Mutating a minibinder against a DUF4303 domain-containing protein

The target is a DUF4303 domain-containing protein from Comamonadaceae, possibly one domain of a longer chain. Its binding site is built from strands and loops that mix aromatic and charged side chains.

Target sequence: MKTVFLAQLSELNALVGRTVDAFFQDANYWHMFVALRCTDGQTIVFNTEDVSIAKYFEVFPIKVKVEPTEQRAWKSLVAPKTIRDVMPLFRDEWLEPSAPNPDLFGSAPHHVHHAGLGPAPASAVQQTTVLAGVELGFSSSDLMLIYASNNAPFNVEIAVSQAEVESALGGFNTPAT

Starting minibinder, 67 residues: MRRLSRLEIYAELAERAAERAEELFPDTPRRQFNIRFGLPEDEDAYYVTVVVGGVRLHFAFPRRDLR

Computed backbone of the complex, before any changes:
Amino acid sequence: MKTVFLAQLSELNALVGRTVDAFFQDANYWHMFVALRCTDGQTIVFNTEDVSIAKYFEVFPIKVKVEPTEQRAWKSLVAPKTIRDVMPLFRDEWLEPSAPNPDLFGSAPHHVHHAGLGPAPASAVQQTTVLAGVELGFSSSDLMLIYASNNAPFNVEIAVSQAEVESALGGFNTPAT
Amino acid sequence: MRRLSRLEIYAELAERAAERAEELFPDTPRRQFNIRFGLPEDEDAYYVTVVVGGVRLHFAFPRRDLR
Repeated sequence: MKTVFLAQLSELNALVGRTVDAFFQDANYWHMFVALRCTDGQTIVFNTEDVSIAKYFEVFPIKVKVEPTEQRAWKSLVAPKTIRDVMPLFRDEWLEPSAPNPDLFGSAPHHVHHAGLGPAPASAVQQTTVLAGVELGFSSSDLMLIYASNNAPFNVEIAVSQAEVESALGGFNTPAT
Repeated sequence: MRRLSRLEIYAELAERAAERAEELFPDTPRRQFNIRFGLPEDEDAYYVTVVVGGVRLHFAFPRRDLR
């Protein structure tokens, strides 16, 4: 089974040494990207791009880019933070064929997939590991997570408080050391 | 007619699927829905699965409604 990601590990490691002083998450109900403003006039942008693993099986690996800072409604961090390390966060996704369902809500196709999270059951016919988040470690020893939401995986979330980070980390596998 | 981007298509599908799931689970916050997609290129529909409380809901949406 292959791990799916659009950001290379070298692109993630290139974030080390940047100093972040603000973030932006778009205000739509479905948050499509998160941006981190850097003190050097650059912005780190995290979004996703769909990848088809198989028919009926779309996943949304994290994509990262650095671009010139644009005017936005930035939310300032309490203090600027310098990135010391970047840990990729992985999520297992899997597919099993659905049994035919009673029509509970209009017409439903007989052949639909069920995509799940976490360890794949024995019934899974497809499975993959997705780069679904990034953990940033700072010189101040605090953490920040930017991650694809469990509930809508194209949706990008940010966790900046310790409570938010601890809550979000429970949704990820760590890579084997 | 302006075409939707891929992300706009996913956002629209998620919105429609969440609305239908809310009709069945009106007391359940949307953040508890697990929404997943199948967009086969050789079919004229998009497919969305919503999982909530162990229940799986399967929806199909015509492609032409989302172009």

Initially, the binder's helix rests on target Trp30, Phe60 and Phe154, its first strand forms backbone hydrogen bonds with target Glu58 and Asn151, and an acidic loop meets target Lys55. Each variant is made from, and compared with, the best design so far, called the template. All structures, and the outcomes judged from their interfaces, are computed rather than measured.

1. Ala11Glu in the helix and Arg31Lys in a loop are together predicted to be deleterious. In the template, binder Ala11 sits against target Trp30 and Phe154, while binder Arg31 only grazes target Asn151. The variant cannot be placed reliably on the target. A carboxylate plausibly fits poorly where a methyl group met two aromatic rings, although neither mutation is tested alone.

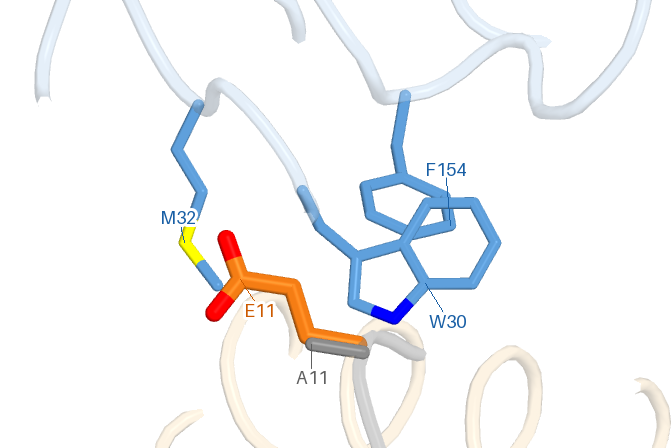
Ala11Glu superposed on the template pose, with the old side chain in gray, the new one in orange, and target Trp30, Met32 and Phe154 in blue. The close-ups each come from a single predicted structure, whose polar contacts are dashed; the discussion ignores those that don't recur across predictions.

2. Ile35Leu in the first strand and His58Phe in the third are predicted to be neutral as a pair, and are not retained. Binder Leu35 keeps the backbone bond to target Asn151 but gives up isoleucine's contact with target Trp30. Binder Phe58 touches target Val112, as histidine did, and also reaches target Ala108 and Pro109. The gains and losses may simply cancel.

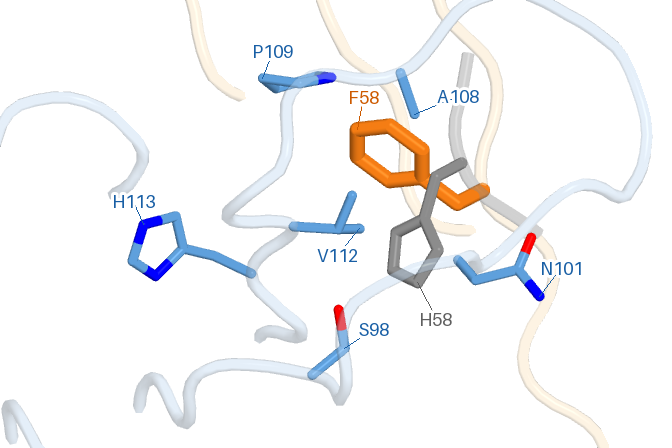
His58Phe beside target Ala108, Pro109, Val112 and His113.

3. The variant carrying Glu43Ile in the acidic loop and Leu57Phe in the third strand underperforms in silico. Its binding mode is uncertain. Binder Glu43 forms a salt bridge with target Lys55 and a hydrogen bond with target Tyr56, neither of which an isoleucine side chain can supply. Since binder Leu57 has no consistent target contact, losing the glutamate is the likelier cause.

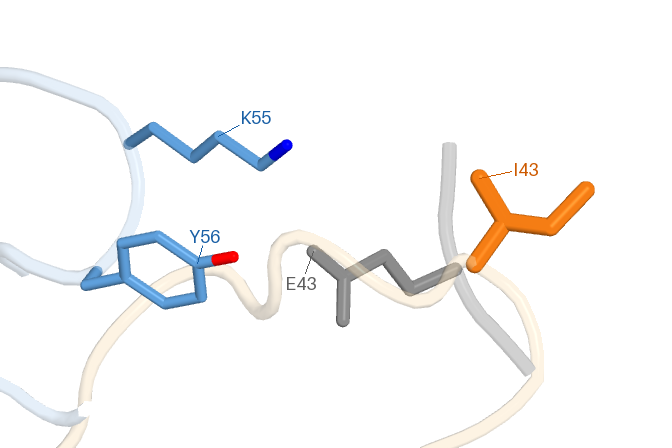
Glu43Ile overlaid on the template pose, with target Lys55 and Tyr56.

4. Combining Leu7Met in the helix with Asn34Ile in the first strand is computed to be favorable. Binder Leu7 only skims target Met32, Thr48 and Phe154, whereas methionine settles against target Met32, Phe60 and Phe154. Binder position 34 stays in marginal contact with target Asn150 and Asn151. Methionine's longer, flexible chain probably reaches the hydrophobic patch better, though Ile34 may also contribute. Both mutations enter the template.

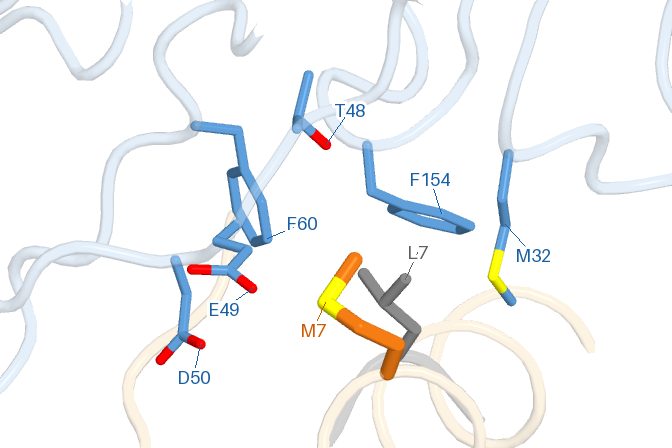
Leu7Met among target Met32, Thr48, Phe60 and Phe154.

5. Met7Val is predicted to be strongly deleterious. Valine retains the contact with target Met32 but reaches neither target Phe60 nor Phe154, and binder Ala11 loses its packing against target Trp30. A short, β-branched residue seems unable to span the gap, and it is also generally less suited to a helix.

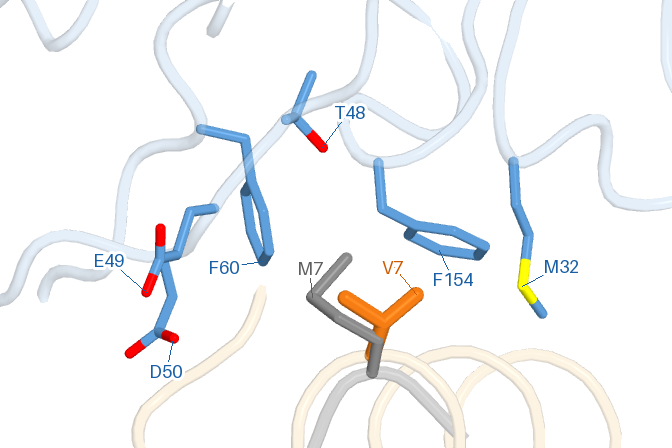
Met7Val with target Met32, Phe60 and Phe154.

6. Phe33Ala, in the loop before the first strand, makes the design much less likely to bind, by the model. No dependable pose emerges. Binder Phe33 merely brushes target Asn151, so its contacts do not explain the result. The ring may instead support the binder's own fold.

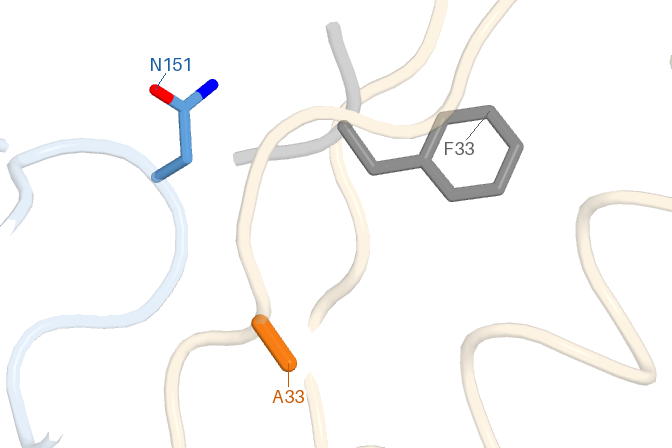
Phe33Ala superposed on the template pose, near target Asn151.

7. Phe37Met in the first strand and Leu39Phe in the following loop perform about as well as the template in silico, and are set aside. Like the phenylalanine it replaces, binder Met37 lies against target Phe60 and Phe154, and it adds a backbone bond to target Glu58. Binder Phe39 turns a faint contact with target Glu58 into packing against target Asp50 and Glu58. However, binder Met7 loses both target phenylalanines, which may offset these gains.

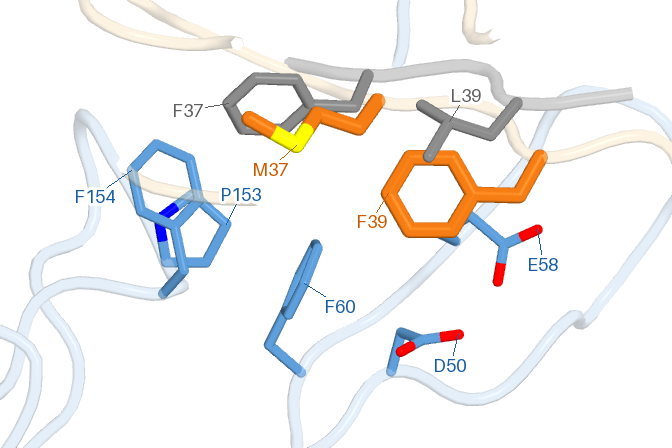
Phe37Met and Leu39Phe with target Asp50, Glu58, Phe60 and Phe154.

8. The loop mutations Arg31Leu and Phe33Asn are jointly computed to be unfavorable. Both original residues lightly touch target Asn151. Binder Asn33 still does, and binder Leu31 gains a backbone hydrogen bond to it, so the contacts offer no explanation. Together with Phe33Ala, the result suggests that the ring matters, although a cost from Leu31 cannot be excluded.

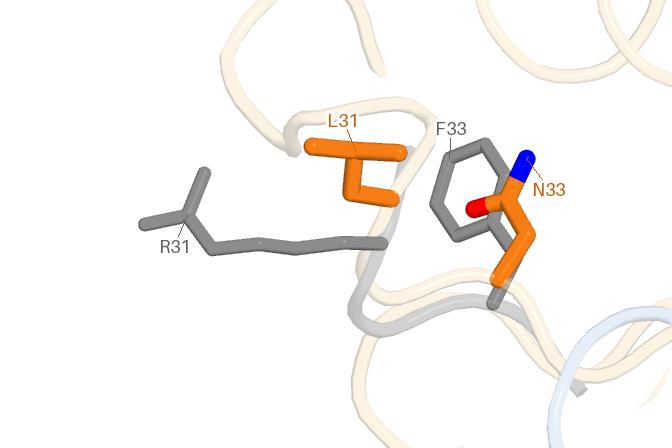
Arg31Leu and Phe33Asn, with no target residue near enough to be drawn.

9. With Arg30Tyr in the same loop and Phe59Leu in the third strand, the design underperforms badly in silico. Its placement on the target becomes unreliable. In the template, binder Arg30 leans on target Tyr29, while binder Phe59 has no lasting target contact. Either a disturbed loop contact or altered packing within the binder could be responsible.

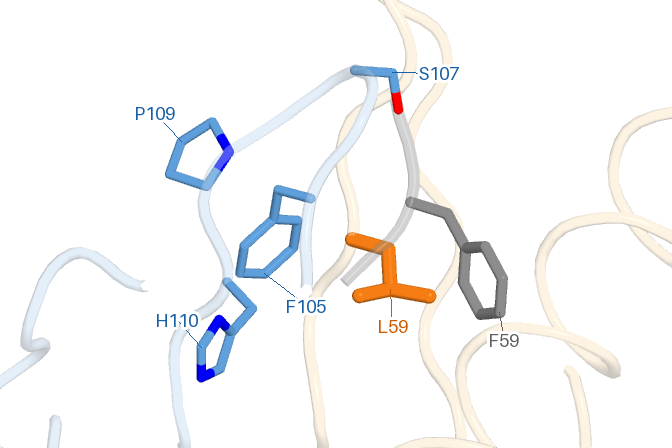
Phe59Leu with target Phe105, Ser107, Pro109 and His110.

10. Ala14Met in the helix and Gly38Lys in the first strand are together computed to be highly unfavorable. Binder Ala14 fits against target Trp30 and Phe154, and binder Gly38 just meets target Tyr56 and Glu58. With both enlarged, no trustworthy pose is found. Crowding at either position is plausible, but this variant cannot distinguish them.

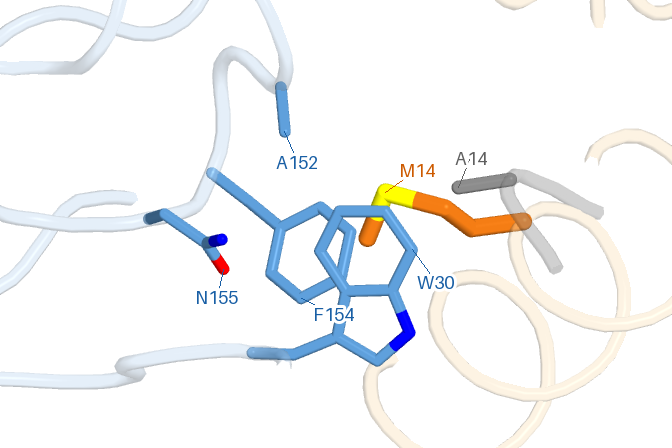
Ala14Met beside target Trp30, Ala152, Phe154 and Asn155.

11. Glu15Lys in the helix, paired with Arg36Gln in the first strand, is predicted to be severely deleterious. In the template, binder Glu15 hydrogen-bonds to target Trp30. Binder Arg36 lies against target His113 and Pro153 and hydrogen-bonds to target Asn150, despite the like charge of target Arg91 nearby. The variant's contacts are unresolved, but any relief of that repulsion appears to be outweighed by losses at one or both positions.

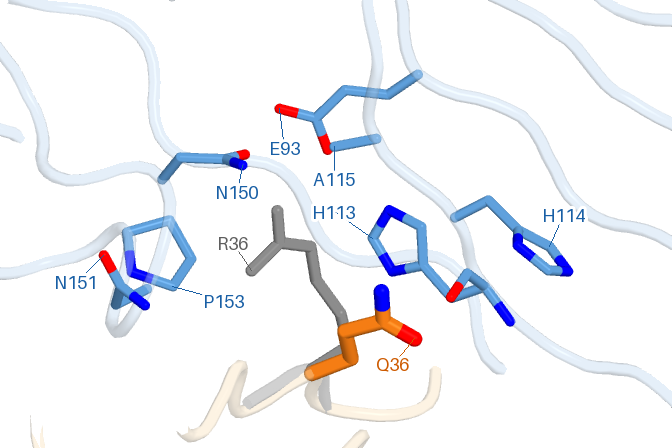
Arg36Gln overlaid on the template pose, with target Glu93, His113, Asn150 and Pro153.

12. Met7Lys leaves the design less likely to bind, by the model. Lysine keeps the contact with target Met32 and hydrogen-bonds to the backbone of target Thr48, but abandons target Phe60 and Phe154. Read alongside leucine and valine, this suggests that the position needs both reach and a nonpolar tip.

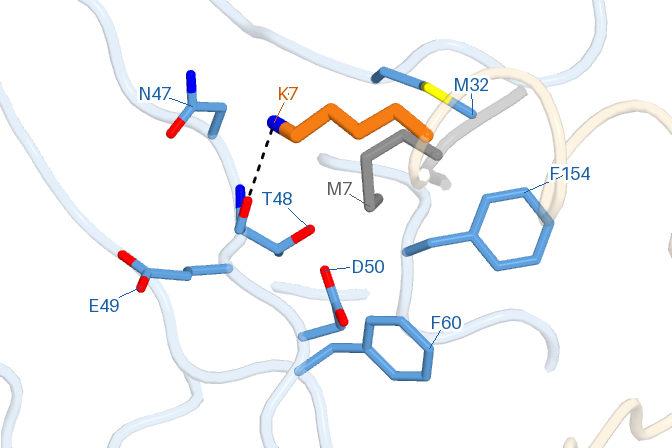
Met7Lys among target Met32, Thr48, Phe60 and Phe154.

13. The first-strand variant Ile35Gln outperforms the template in silico. Binder Ile35 rests on target Trp30 and pairs its backbone with target Asn151. Glutamine pairs instead with target Asn150, while packing against target Asn151 and hydrogen-bonding to its backbone. The helix contacts change too: binder Glu8 meets target Trp30 as binder Ala14 and Glu15 release it. An amide apparently suits this polar target loop better than a hydrocarbon does, and Gln35 is carried forward.

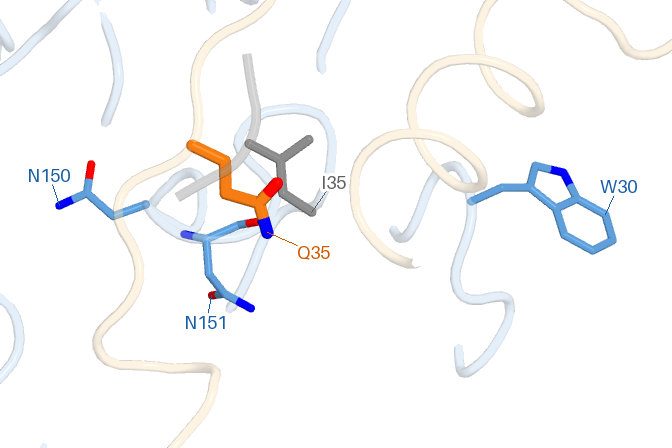
Ile35Gln with target Trp30, Asn150 and Asn151.

14. Gly38Lys, now on its own, is computed to be very unfavorable. Binder Gly38 lightly contacts target Tyr56, Phe57 and Glu58, and the lysine variant has no well-defined pose. There may be no room for a long side chain, or the strand may need glycine's backbone freedom. This mutation could account for the outcome of variant 10, leaving the effect of Ala14Met unknown.

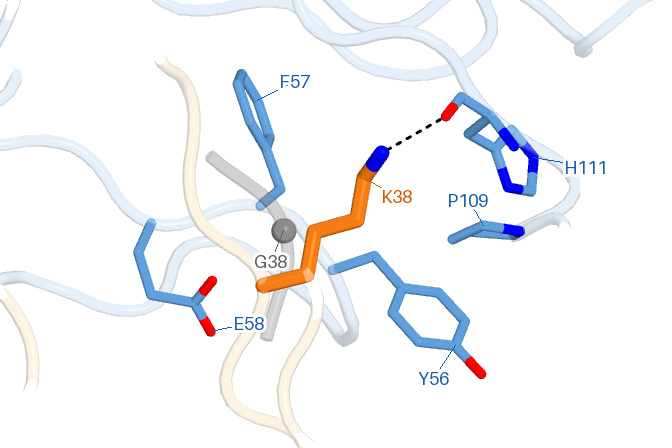
Gly38Lys beside target Tyr56, Phe57 and Glu58.

15. Arg6Lys in the helix and Arg56Pro in the third strand are together predicted to be beneficial, and both are retained. Binder Arg6 forms salt bridges with target Asp50 and Glu58, of which lysine keeps only the first. Binder Pro56 still rests on target His114 but lacks arginine's hydrogen bond to it and its salt bridge with target Glu96. Binder Tyr10 also loses a hydrogen bond to target Asp50. These losses do not explain the improvement; backbone stiffening by proline is one untested possibility.

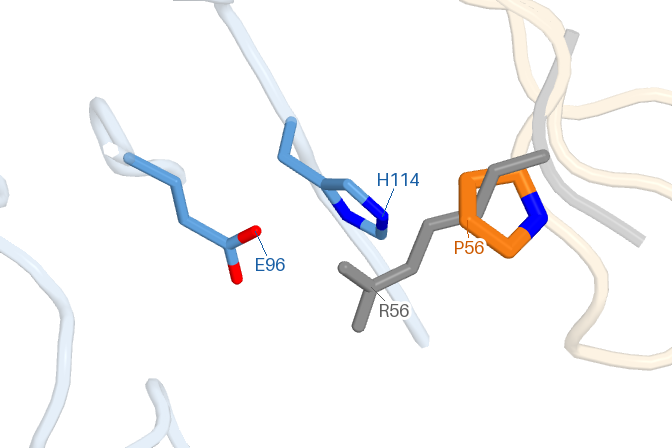
Arg56Pro with target Glu96 and His114.

The best design overall carries Arg6Lys, Leu7Met, Asn34Ile, Ile35Gln and Arg56Pro. It far outperforms the starting design in silico, and its interface is predicted with confidence.

Final sequence: MRRLSKMEIYAELAERAAERAEELFPDTPRRQFIQRFGLPEDEDAYYVTVVVGGVPLHFAFPRRDLR

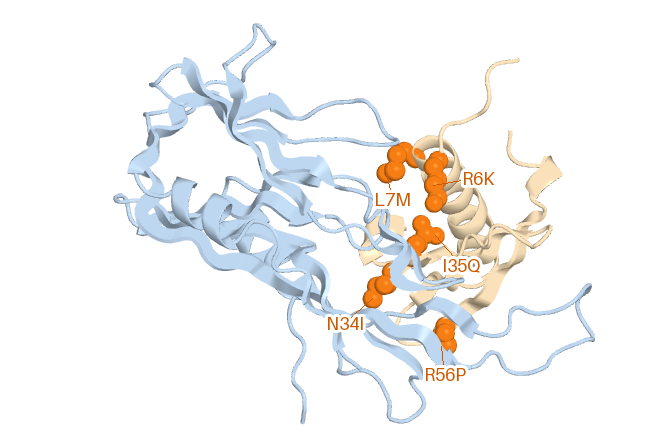
The final complex, with the target in pale blue, the binder in pale orange and the side chains that differ from the start as orange spheres.

Against this target, the predictions favor a binder that covers the aromatic patch of target Trp30, Phe60 and Phe154, here with binder Met7, Tyr10, Ala11, Ala14 and Phe37. Binder position 7 does best with a long, flexible, nonpolar side chain. The first strand supplies backbone hydrogen bonds to target Asn150 and Glu58, with glutamine preferred at binder position 35 and glycine at 38. Complementary charges complete the interface: binder Lys6 pairs with target Asp50, binder Arg36 with target Glu93, and binder Asp42 and Glu43 with target Lys55. Binder Lys6, Ile34 and Pro56 are supported only as members of paired mutations.

Within the binder, the predictions argue most directly against valine or lysine at position 7, lysine at 38, and removal of the ring at 33, even though the last two positions make little side-chain contact with the target. More tentatively, since the evidence comes from double mutants, they disfavor a charge at position 11 and the loss of Arg36 or Glu43.